# Substitutions in a nanobody against zebrafish Band 4.1-like protein 4

The target was Band 4.1-like protein 4 (epb41l4a) from Danio rerio, represented by this sequence: FYCEVLLLDESKLILTTQQQGIKKSTRGSVVLDYVFSHVNLAETEYFGVRYCDRSHQTFWLDPSKTLAEHKDLIATGPPYTLYFGVKFYAEDPGKLKEEITRYQFFLQVKQDVLQGRLPCAFNISAQLAALAIQSELGDYDPYKHTAGYVSEYRFVPDQKEDLEDSIEQIHKTLLGQVPAEAENNYLAIAKTLEMYGVDLHPVFGEKQAEYFLGLTPVGVVVYKNKTQVGKYFWPRITKVYFKETQFELRVLGRDCNETSFFFDAASKTACKNLWKCCVEHHTFFRMPE

The starting binder was a 123-residue nanobody: ELQLVESGGGLVQAGGSLTVSCAASGFTFSDYAMGWSRQAPGKERELVAMITSDRHTWYADTVEGRFTISRDNAKNTLYLQMNSLKPEDTAMYYCVAGDEGVFTIYPEVYDYWGQGTQVTVSG

Folding the sequences together gives this model.
């Protein structure tokens, strides 16, 4: 057994039979524990390890199953590639207890912005990027940070010169912010964005109409043509059901009437994965007061 | 054909612990969502815990942190470990089963019910 776990700081953790005793009979929890220990996480409930199958569909490694029971993973190697990341996005990352947990959230959200998964307007992009620069480089220093220094870094998918100029001006105003403070401020802004913590799953409705279901910290959001057409909070979701390729979501309205929404996934595997992710989100985010 | 038989109920003092179990037969146990529903005298049925065919769990707010549901697919047995019991936990506890894809907070969605086992918590 040979795998590379890609971490959010772009480093790798190599796990092998020789070094860690990891075999196909090893449970996913053992792999997760090696990764969590390596990055010094105690607040591990937010995090997981992902893999992609040969069809480029992503799955979370199940801690309760053996590696051999992850058949779509086993079919891809050896060697195997795993991806450490945030599984459940805290609604308020500022309430996370440990700085190392907030740092990992910062790295994840920074990646989400860079990869276009977390779209943001020009002014927000500039603020986020300036906070990321403050965290990485420290205070603006005219002797180190010569004209055009922002262009050496990537923060957003479409980073043009006017945005880079705005980033530089904001960076100059952040004097004295230590890295942890800048990272917390980054998260405080990013958590307010529409696509923060949204796990998108493609589905089909009536007449093969294309939708996306977004699993979010607050509930399930339905998207059509990149427009939100429904939002259902976790406490109002009373049934999540799948059979074959059909997915059902039952919600309790404010008028105490229940409505079921039906969707089809592209395959049985995709449907069960959507169901599993949805159930896991429902369980995690439906917290008692 | 499908049968669910609960056992392990009894009288216990407040703050105590009890394990109830459910023996299942007549179906492929690992393909079913399983749960525990309870009914106190004069009250409606309440789903207190469920475990999916994929072993994901859910708990009602009234029992979270105190109760643990688990399943042993090799023995076709469902368990409920009840800790820190309160008098308000006094009820008839029913084993329930639904098909593979069931995840719900509503006891009436589960098609199969056992006869129940009584749990009584005295102050």
């Amino acid at each position: 057994f040979y795998c590379e776990v890609l971490l959010l700081d772009e480093s790798k953790l190599i796990l092998t039979t020789q070094q860690q005793g990891i075999k196909k009979s090893t449970r996913g929890s053992v792999v997760l524990d090696y990764v969590f220990s390596h990055v010094n996480l105690a607040e591990t409930e937010y995090f997981g390890v992902r893999y992609c199958d040969r069809s480029h569909q992503t799955f979370w490694l199940d801690p309760s199953k053996t590696l051999a029971e992850h058949k779509d993973l086993i079919a891809t190697g050896p060697p195997y590639t795993l991806y450490f990341g945030v599984k459940f996005y805290a609604e308020d990352p500022g309430k996370l207890k440990e700085e190392i947990t907030r740092y990992q959230f910062f790295l994840q959200v920074k990646q989400d912005v860079l990869q276009g998964r977390l779209p943001c307007a020009f002014n927000i992009s500039a603020q986020l990027a300036a906070l990321a620069i403050q965290s990485e480089l420290g205070d603006y220093d005219p002797y180190k940070h010569t004209a055009g220094y922002v262009s050496e870094y990537r923060f957003v998918p479409d980073q043009k010169e006017d945005l880079e100029d705005s980033i530089e001006q904001i960076h100059k105003t952040l004097l004295g912010q230590v890295p942890a403070e800048a990272e917390n401020n980054y998260l405080a802004i990013a958590k307010t964005l529409e696509m923060y913590g949204v796990d998108l799953h493609p589905v089909f409705g009536e007449k093969q109409a294309e939708y996306f279901l977004g699993l979010t910290p607050v509930g399930v959001v339905v998207y059509k043509n990149k427009t939100q057409v429904g939002k259902y909070f976790w406490p109002r979701i009373t049934k999540v059901y799948f059979k074959e390729t059909q997915f059902e979501l039952r919600v309790l309205g404010r008028d105490c009437n229940e409505t079921s929404f039906f969707f089809d996934a592209a395959s049985k595997t995709a449907c069960k994965n959507l169901w599993k992710c949805c159930v896991e989100h429902h369980t995690f985010f439906r917290m008692p007061e | 054909e499908l049968q669910l038989v609960e056992s392990g109920g009894g009288l216990v003092q407040a703050g105590g612990s009890l394990t109830v179990s459910c023996a299942a037969s007549g179906f492929t146990f690992s393909d079913y969502a399983m749960g525990w529903s309870r009914q106190a005298p004069g009250k409606e049925r309440e789903l207190v815990a469920m475990i999916t065919s994929d072993r994901h769990t859910w708990y009602a707010d009234t029992v979270e942190g105190r109760f643990t549901i688990s399943r042993d697919n090799a023995k076709n047995t469902l368990y409920l470990q009840m800790n820190s019991l309160k008098p308000e936990d006094t009820a008839m506890y029913y084993c329930v089963a639904g098909d593979e894809g069931v995840f719900t907070i509503y006891p009436e969605v589960y098609d199969y019910w056992g006869q129940g086992t009584q749990v009584t918590v005295s102050g």

Residues are numbered sequentially along each chain, without an antibody numbering scheme, so any number above 123 belongs to the target. Whether a substitution strengthened, weakened or maintained binding was assessed computationally. The structures, like the outcomes, were computed rather than measured.

## The site

The site combined a target strand, T238 to K243, with a helical stretch from K272 to R286. Target R250 and E258 bordered it, as did a target loop carrying D62, S64 and K65. In the starting model, the binder's CDR3 loop ran along the strand while CDR2 faced the helix.

## Round 1: W58->Y

W58->Y, in CDR2, was favored by the calculation over the starting design. The tryptophan had only grazed target R286, whereas the tyrosine rested against both H282 and R286, suggesting that a single ring fitted better beside the helix. Elsewhere, binder Y106 and E108 gained contacts with target R250. Y58 was carried forward.

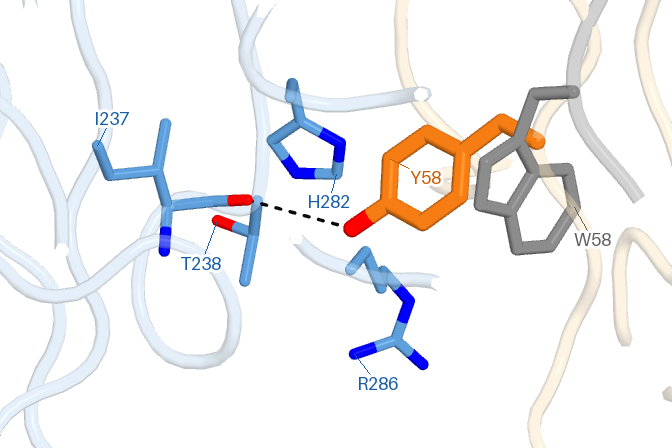
W58->Y is shown near target T238, H282 and R286, with the old side chain gray, the new one orange and target residues blue. Here and below, any dashes link polar atoms that lie close in one sampled model; a bond that most other predictions lack is treated as absent in the text.

## Round 2: T57->N/Y58->F

T57->N/Y58->F left predicted binding about level with the best design so far. Either residue at binder position 57 only skimmed target T283. F58 kept the contacts with H282 and R286 and added T238, so the ring probably mattered more than the hydroxyl. The pair was not kept.

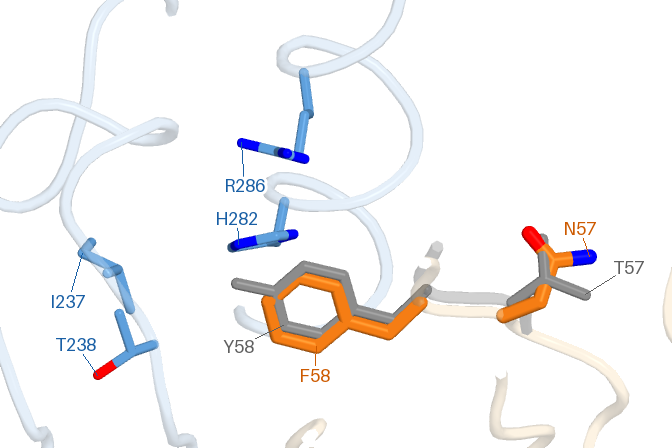
T57->N/Y58->F is shown with target I237, T238, H282 and R286.

## Round 3: E100->M/V102->N

The CDR3 pair E100->M/V102->N was strongly disfavored by the calculation and was dropped. Binder E100 had formed a salt bridge with target K272, and V102 had leaned on Y241. The variant could not be placed reliably, so its contacts offered no explanation. Losing the charge, the branched side chain or both may have been responsible.

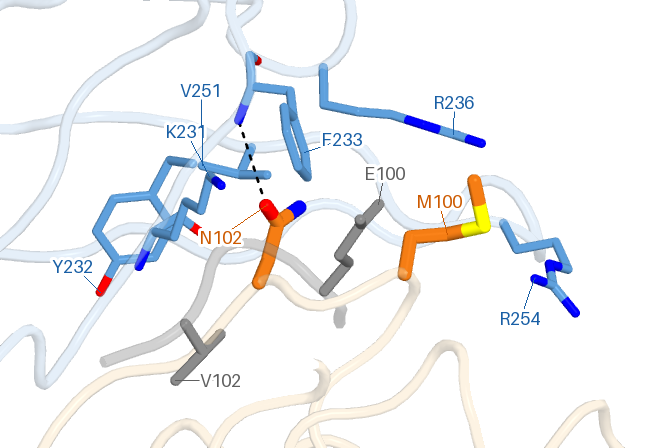
E100->M/V102->N is shown with the old binder laid onto the new pose, near target Y232, F233, R236 and R254.

## Round 4: V102->S/F103->H

With V102->S/F103->H, the nanobody was predicted to bind far more weakly, and the pair was set aside. Binder F103 had sat among target V240, V279 and H282, with its backbone hydrogen-bonded to V240. No dependable binding geometry emerged for the variant. Smaller, more polar side chains plausibly covered this patch and nearby Y241 poorly, though their effects could not be separated.

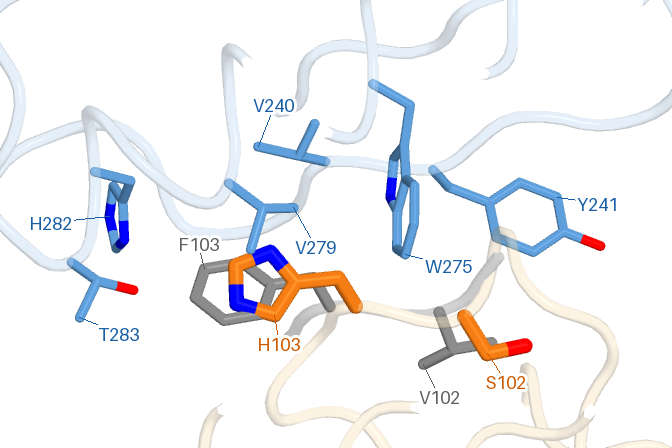
V102->S/F103->H is shown with target V240, Y241, V279 and H282.

## Round 5: D54->E/V102->T

D54->E/V102->T was computed to be favorable. In CDR2, D54 had formed a salt bridge with target K276. The longer glutamate also reached target K65 and K272 and lay against W275, although it stayed near the like charge of target D62. Binder T102 kept valine's branched shape but only brushed Y241.

The added salt bridges offered a likely explanation, but neither substitution was tested alone. Both entered the best design so far.

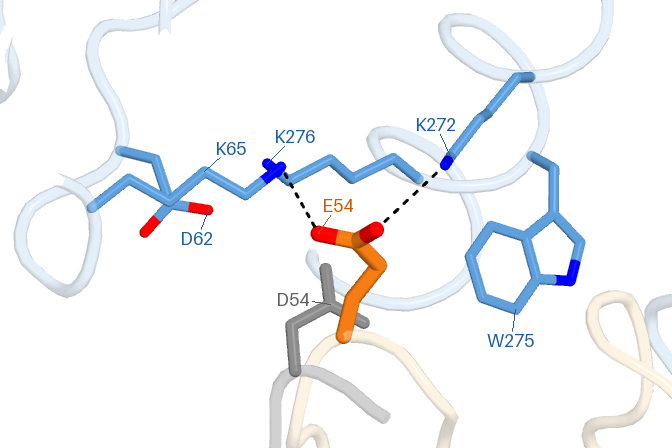
D54->E is shown with target D62, K65, K272, W275 and K276.

## Round 6: D99->V/F103->R

D99->V/F103->R was heavily disfavored by the calculation and was discarded. Binder D99 had hydrogen-bonded to target Y241, something a valine side chain cannot do, and arginine brought a charge to a position that had faced V240 and V279. Either could have been costly, but the variant's placement was too uncertain to tell.

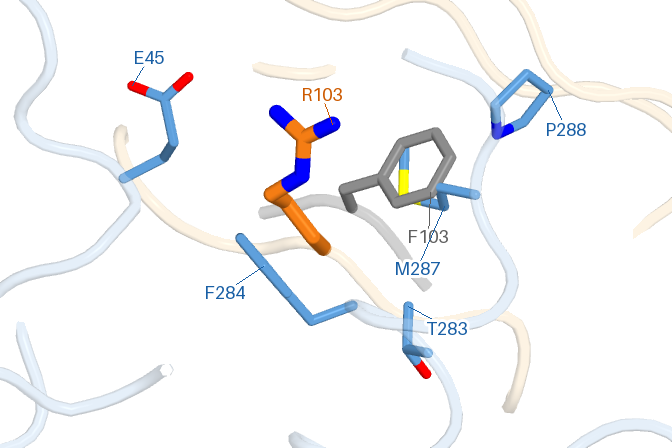
F103->R is shown with the old binder laid onto the new pose, near target E45, T283, F284 and M287.

## Round 7: I105->W/Y106->W

I105->W/Y106->W was computed to be highly unfavorable. Binder I105 had made a backbone hydrogen bond to target T238, while Y106 had touched T238 and R250 and hydrogen-bonded to E258. In the variant, the nanobody shifted and both bonds disappeared, leaving W105 against R286 and W106 against T238. Adjacent tryptophans were probably too bulky for the original arrangement, and neither was retained.

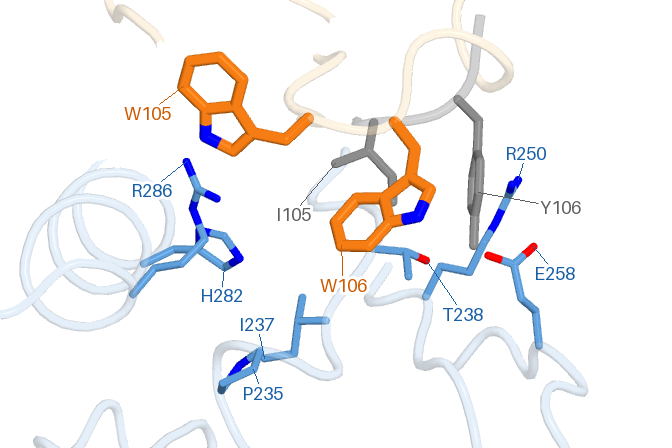
I105->W/Y106->W is shown with target T238, R250, E258 and R286.

## Round 8: F103->Y/Y106->H

The F103->Y/Y106->H variant was predicted to bind more tightly. Binder Y103 preserved the phenylalanine's contacts and added hydrogen bonds to target H282 and T283, consistent with a nonpolar patch that has a polar rim. H106 still hydrogen-bonded to E258 but no longer rested on T238 or R250. The gain belonged to the pair, and both were carried forward.

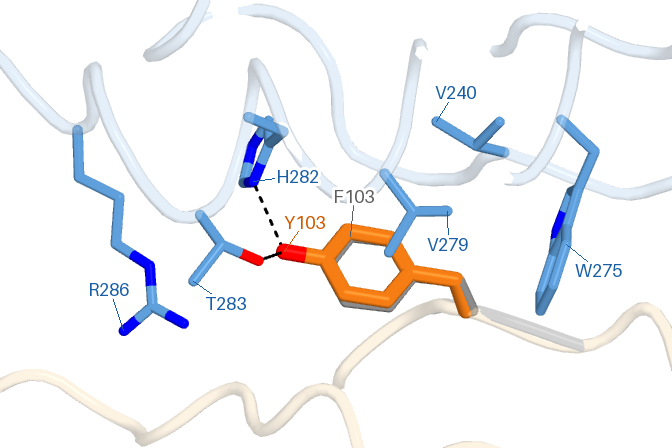
F103->Y is shown with target V240, V279, H282 and T283.

## Round 9: D99->L/V109->Q

For D99->L/V109->Q, weaker binding was predicted, so the best design so far stood. Binder L99 lost aspartate's hydrogen bond to target Y241 and made little contact with the ring. Q109 lay against K239, as valine had. The missing bond may explain the decline, although a cost from glutamine could not be excluded.

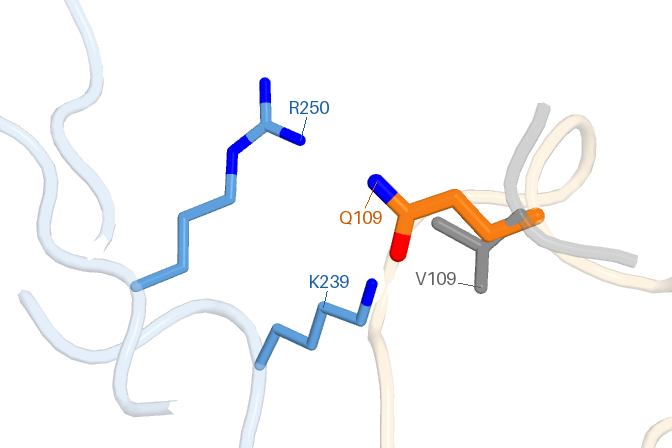
V109->Q is shown with target K239 and R250.

## Round 10: E54->W/V109->D

E54->W/V109->D was computed to be roughly neutral and was not adopted. Binder W54 gave up the salt bridges to target K65, K272 and K276, settling against W275, K276 and V279 with a backbone hydrogen bond to target S64. D109 added a salt bridge to K239. Gains and losses may have cancelled.

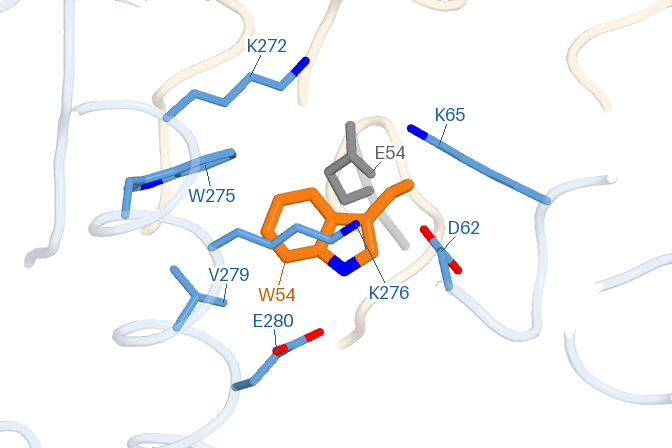
E54->W is shown with target K65, K272, W275, K276 and V279.

## Round 11: G101->F/V109->Q

G101->F/V109->Q was predicted to bind much more weakly and was dropped. Binder G101 had hydrogen-bonded to the backbone of target F242. Phenylalanine contacted Y241, F242, K272 and W275 but lost that bond, and binder T52 and E54 came away from W275. Q109 gained a hydrogen bond to K239.

A large ring may have disturbed the close approach that glycine allowed, though the pairing left this unproven.

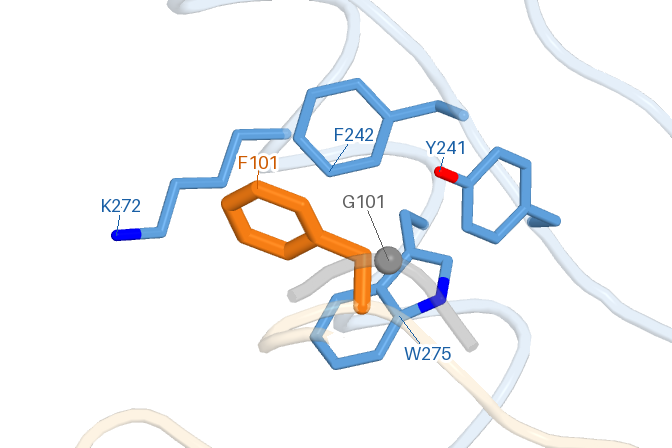
G101->F is shown with target Y241, F242, K272 and W275.

## Round 12: H56->S/V109->E

H56->S/V109->E was favored by the calculation. Binder E109 kept valine's contact with target K239 and formed salt bridges with both K239 and R250. S56 lost histidine's hydrogen bond to E280 and scarcely reached the helix, but neighboring T57 gained a backbone hydrogen bond to target T283, and framework D61 regained a salt bridge with R286. Charge pairing and a resettled CDR2 could each have contributed. Both substitutions were kept.

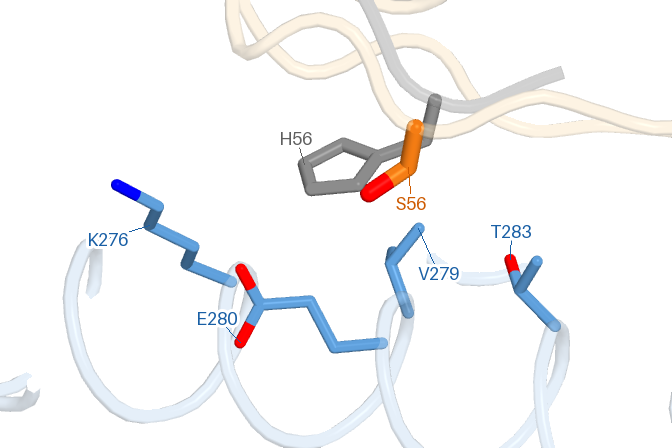
H56->S is shown with target K276, V279, E280 and T283.

## Round 13: Y103->V

Y103->V was computed to be unfavorable. Valine preserved the backbone bond and side-chain contact with target V240 and touched W275, but it lost V279 and H282. Because this substitution came alone, it directly supported a preference for tyrosine, probably for its reach from strand to helix. Y103 stayed.

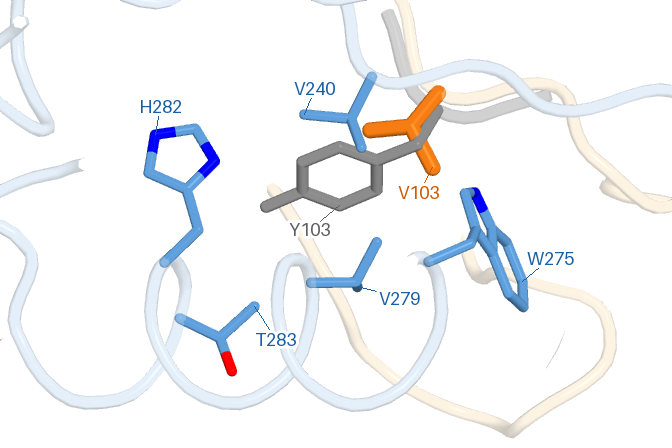
Y103->V is shown with target V240, W275, V279 and H282.

## Round 14: T57->Y/I105->E

With T57->Y/I105->E, predicted binding was essentially unchanged, and the pair was not kept. Binder Y57 lost the backbone hydrogen bond to target T283. E105 maintained the backbone bond and contact with T238 despite approaching the like charge of E258. This suggested that position 105 worked largely through its backbone.

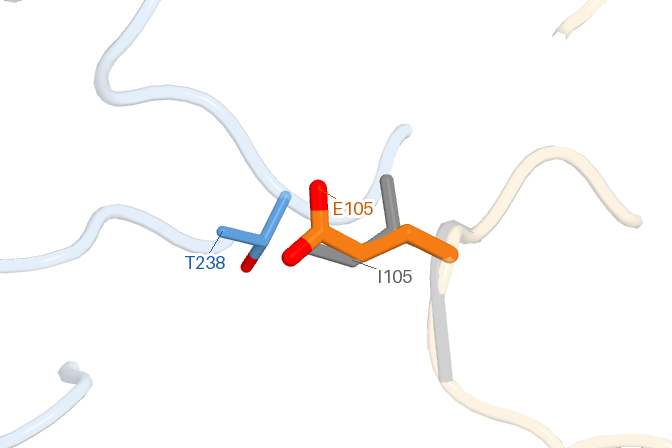
I105->E is shown with target T238.

## The resulting design

The best design overall came from round 12 and carried D54->E/H56->S/W58->Y/V102->T/F103->Y/Y106->H/V109->E. It was predicted to bind far more tightly than the start, and its interface was modelled with confidence.

Its sequence was: ELQLVESGGGLVQAGGSLTVSCAASGFTFSDYAMGWSRQAPGKERELVAMITSERSTYYADTVEGRFTISRDNAKNTLYLQMNSLKPEDTAMYYCVAGDEGTYTIHPEEYDYWGQGTQVTVSG

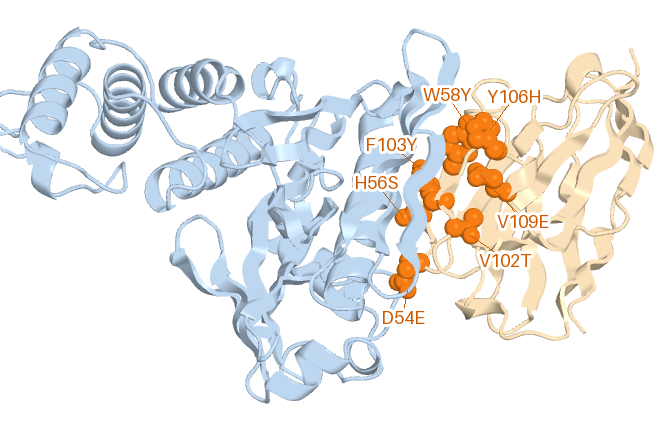
The whole final complex is shown with the target pale blue, the binder pale orange and the side chains that differ from the start as orange spheres.

## What this target wants from a binder

The predictions favored a CDR3 paired with the target strand, with backbone hydrogen bonds from binder positions 101, 103 and 105 to F242, V240 and T238. Tyrosine at 103 linked that strand to the helix. The best designs also had aspartate at 99 for target Y241, glycine at 101, a small branched residue at 102 and a hydrogen-bonding ring at 106 for target E258.

Around this core, the predictions favored acidic side chains facing the target's lysines and arginines: binder E54 toward target K65, K272 and K276, E100 toward K272, and E109 toward K239 and R250. Tyrosine or phenylalanine suited binder position 58, beside target R286.

The calculations argued against shrinking position 103 to valine. They also disfavored variants with histidine or arginine at 103, bulky rings at 101 or at both 105 and 106, or nonpolar replacements for the acids at 99 and 100, although each of these warnings rested on paired substitutions.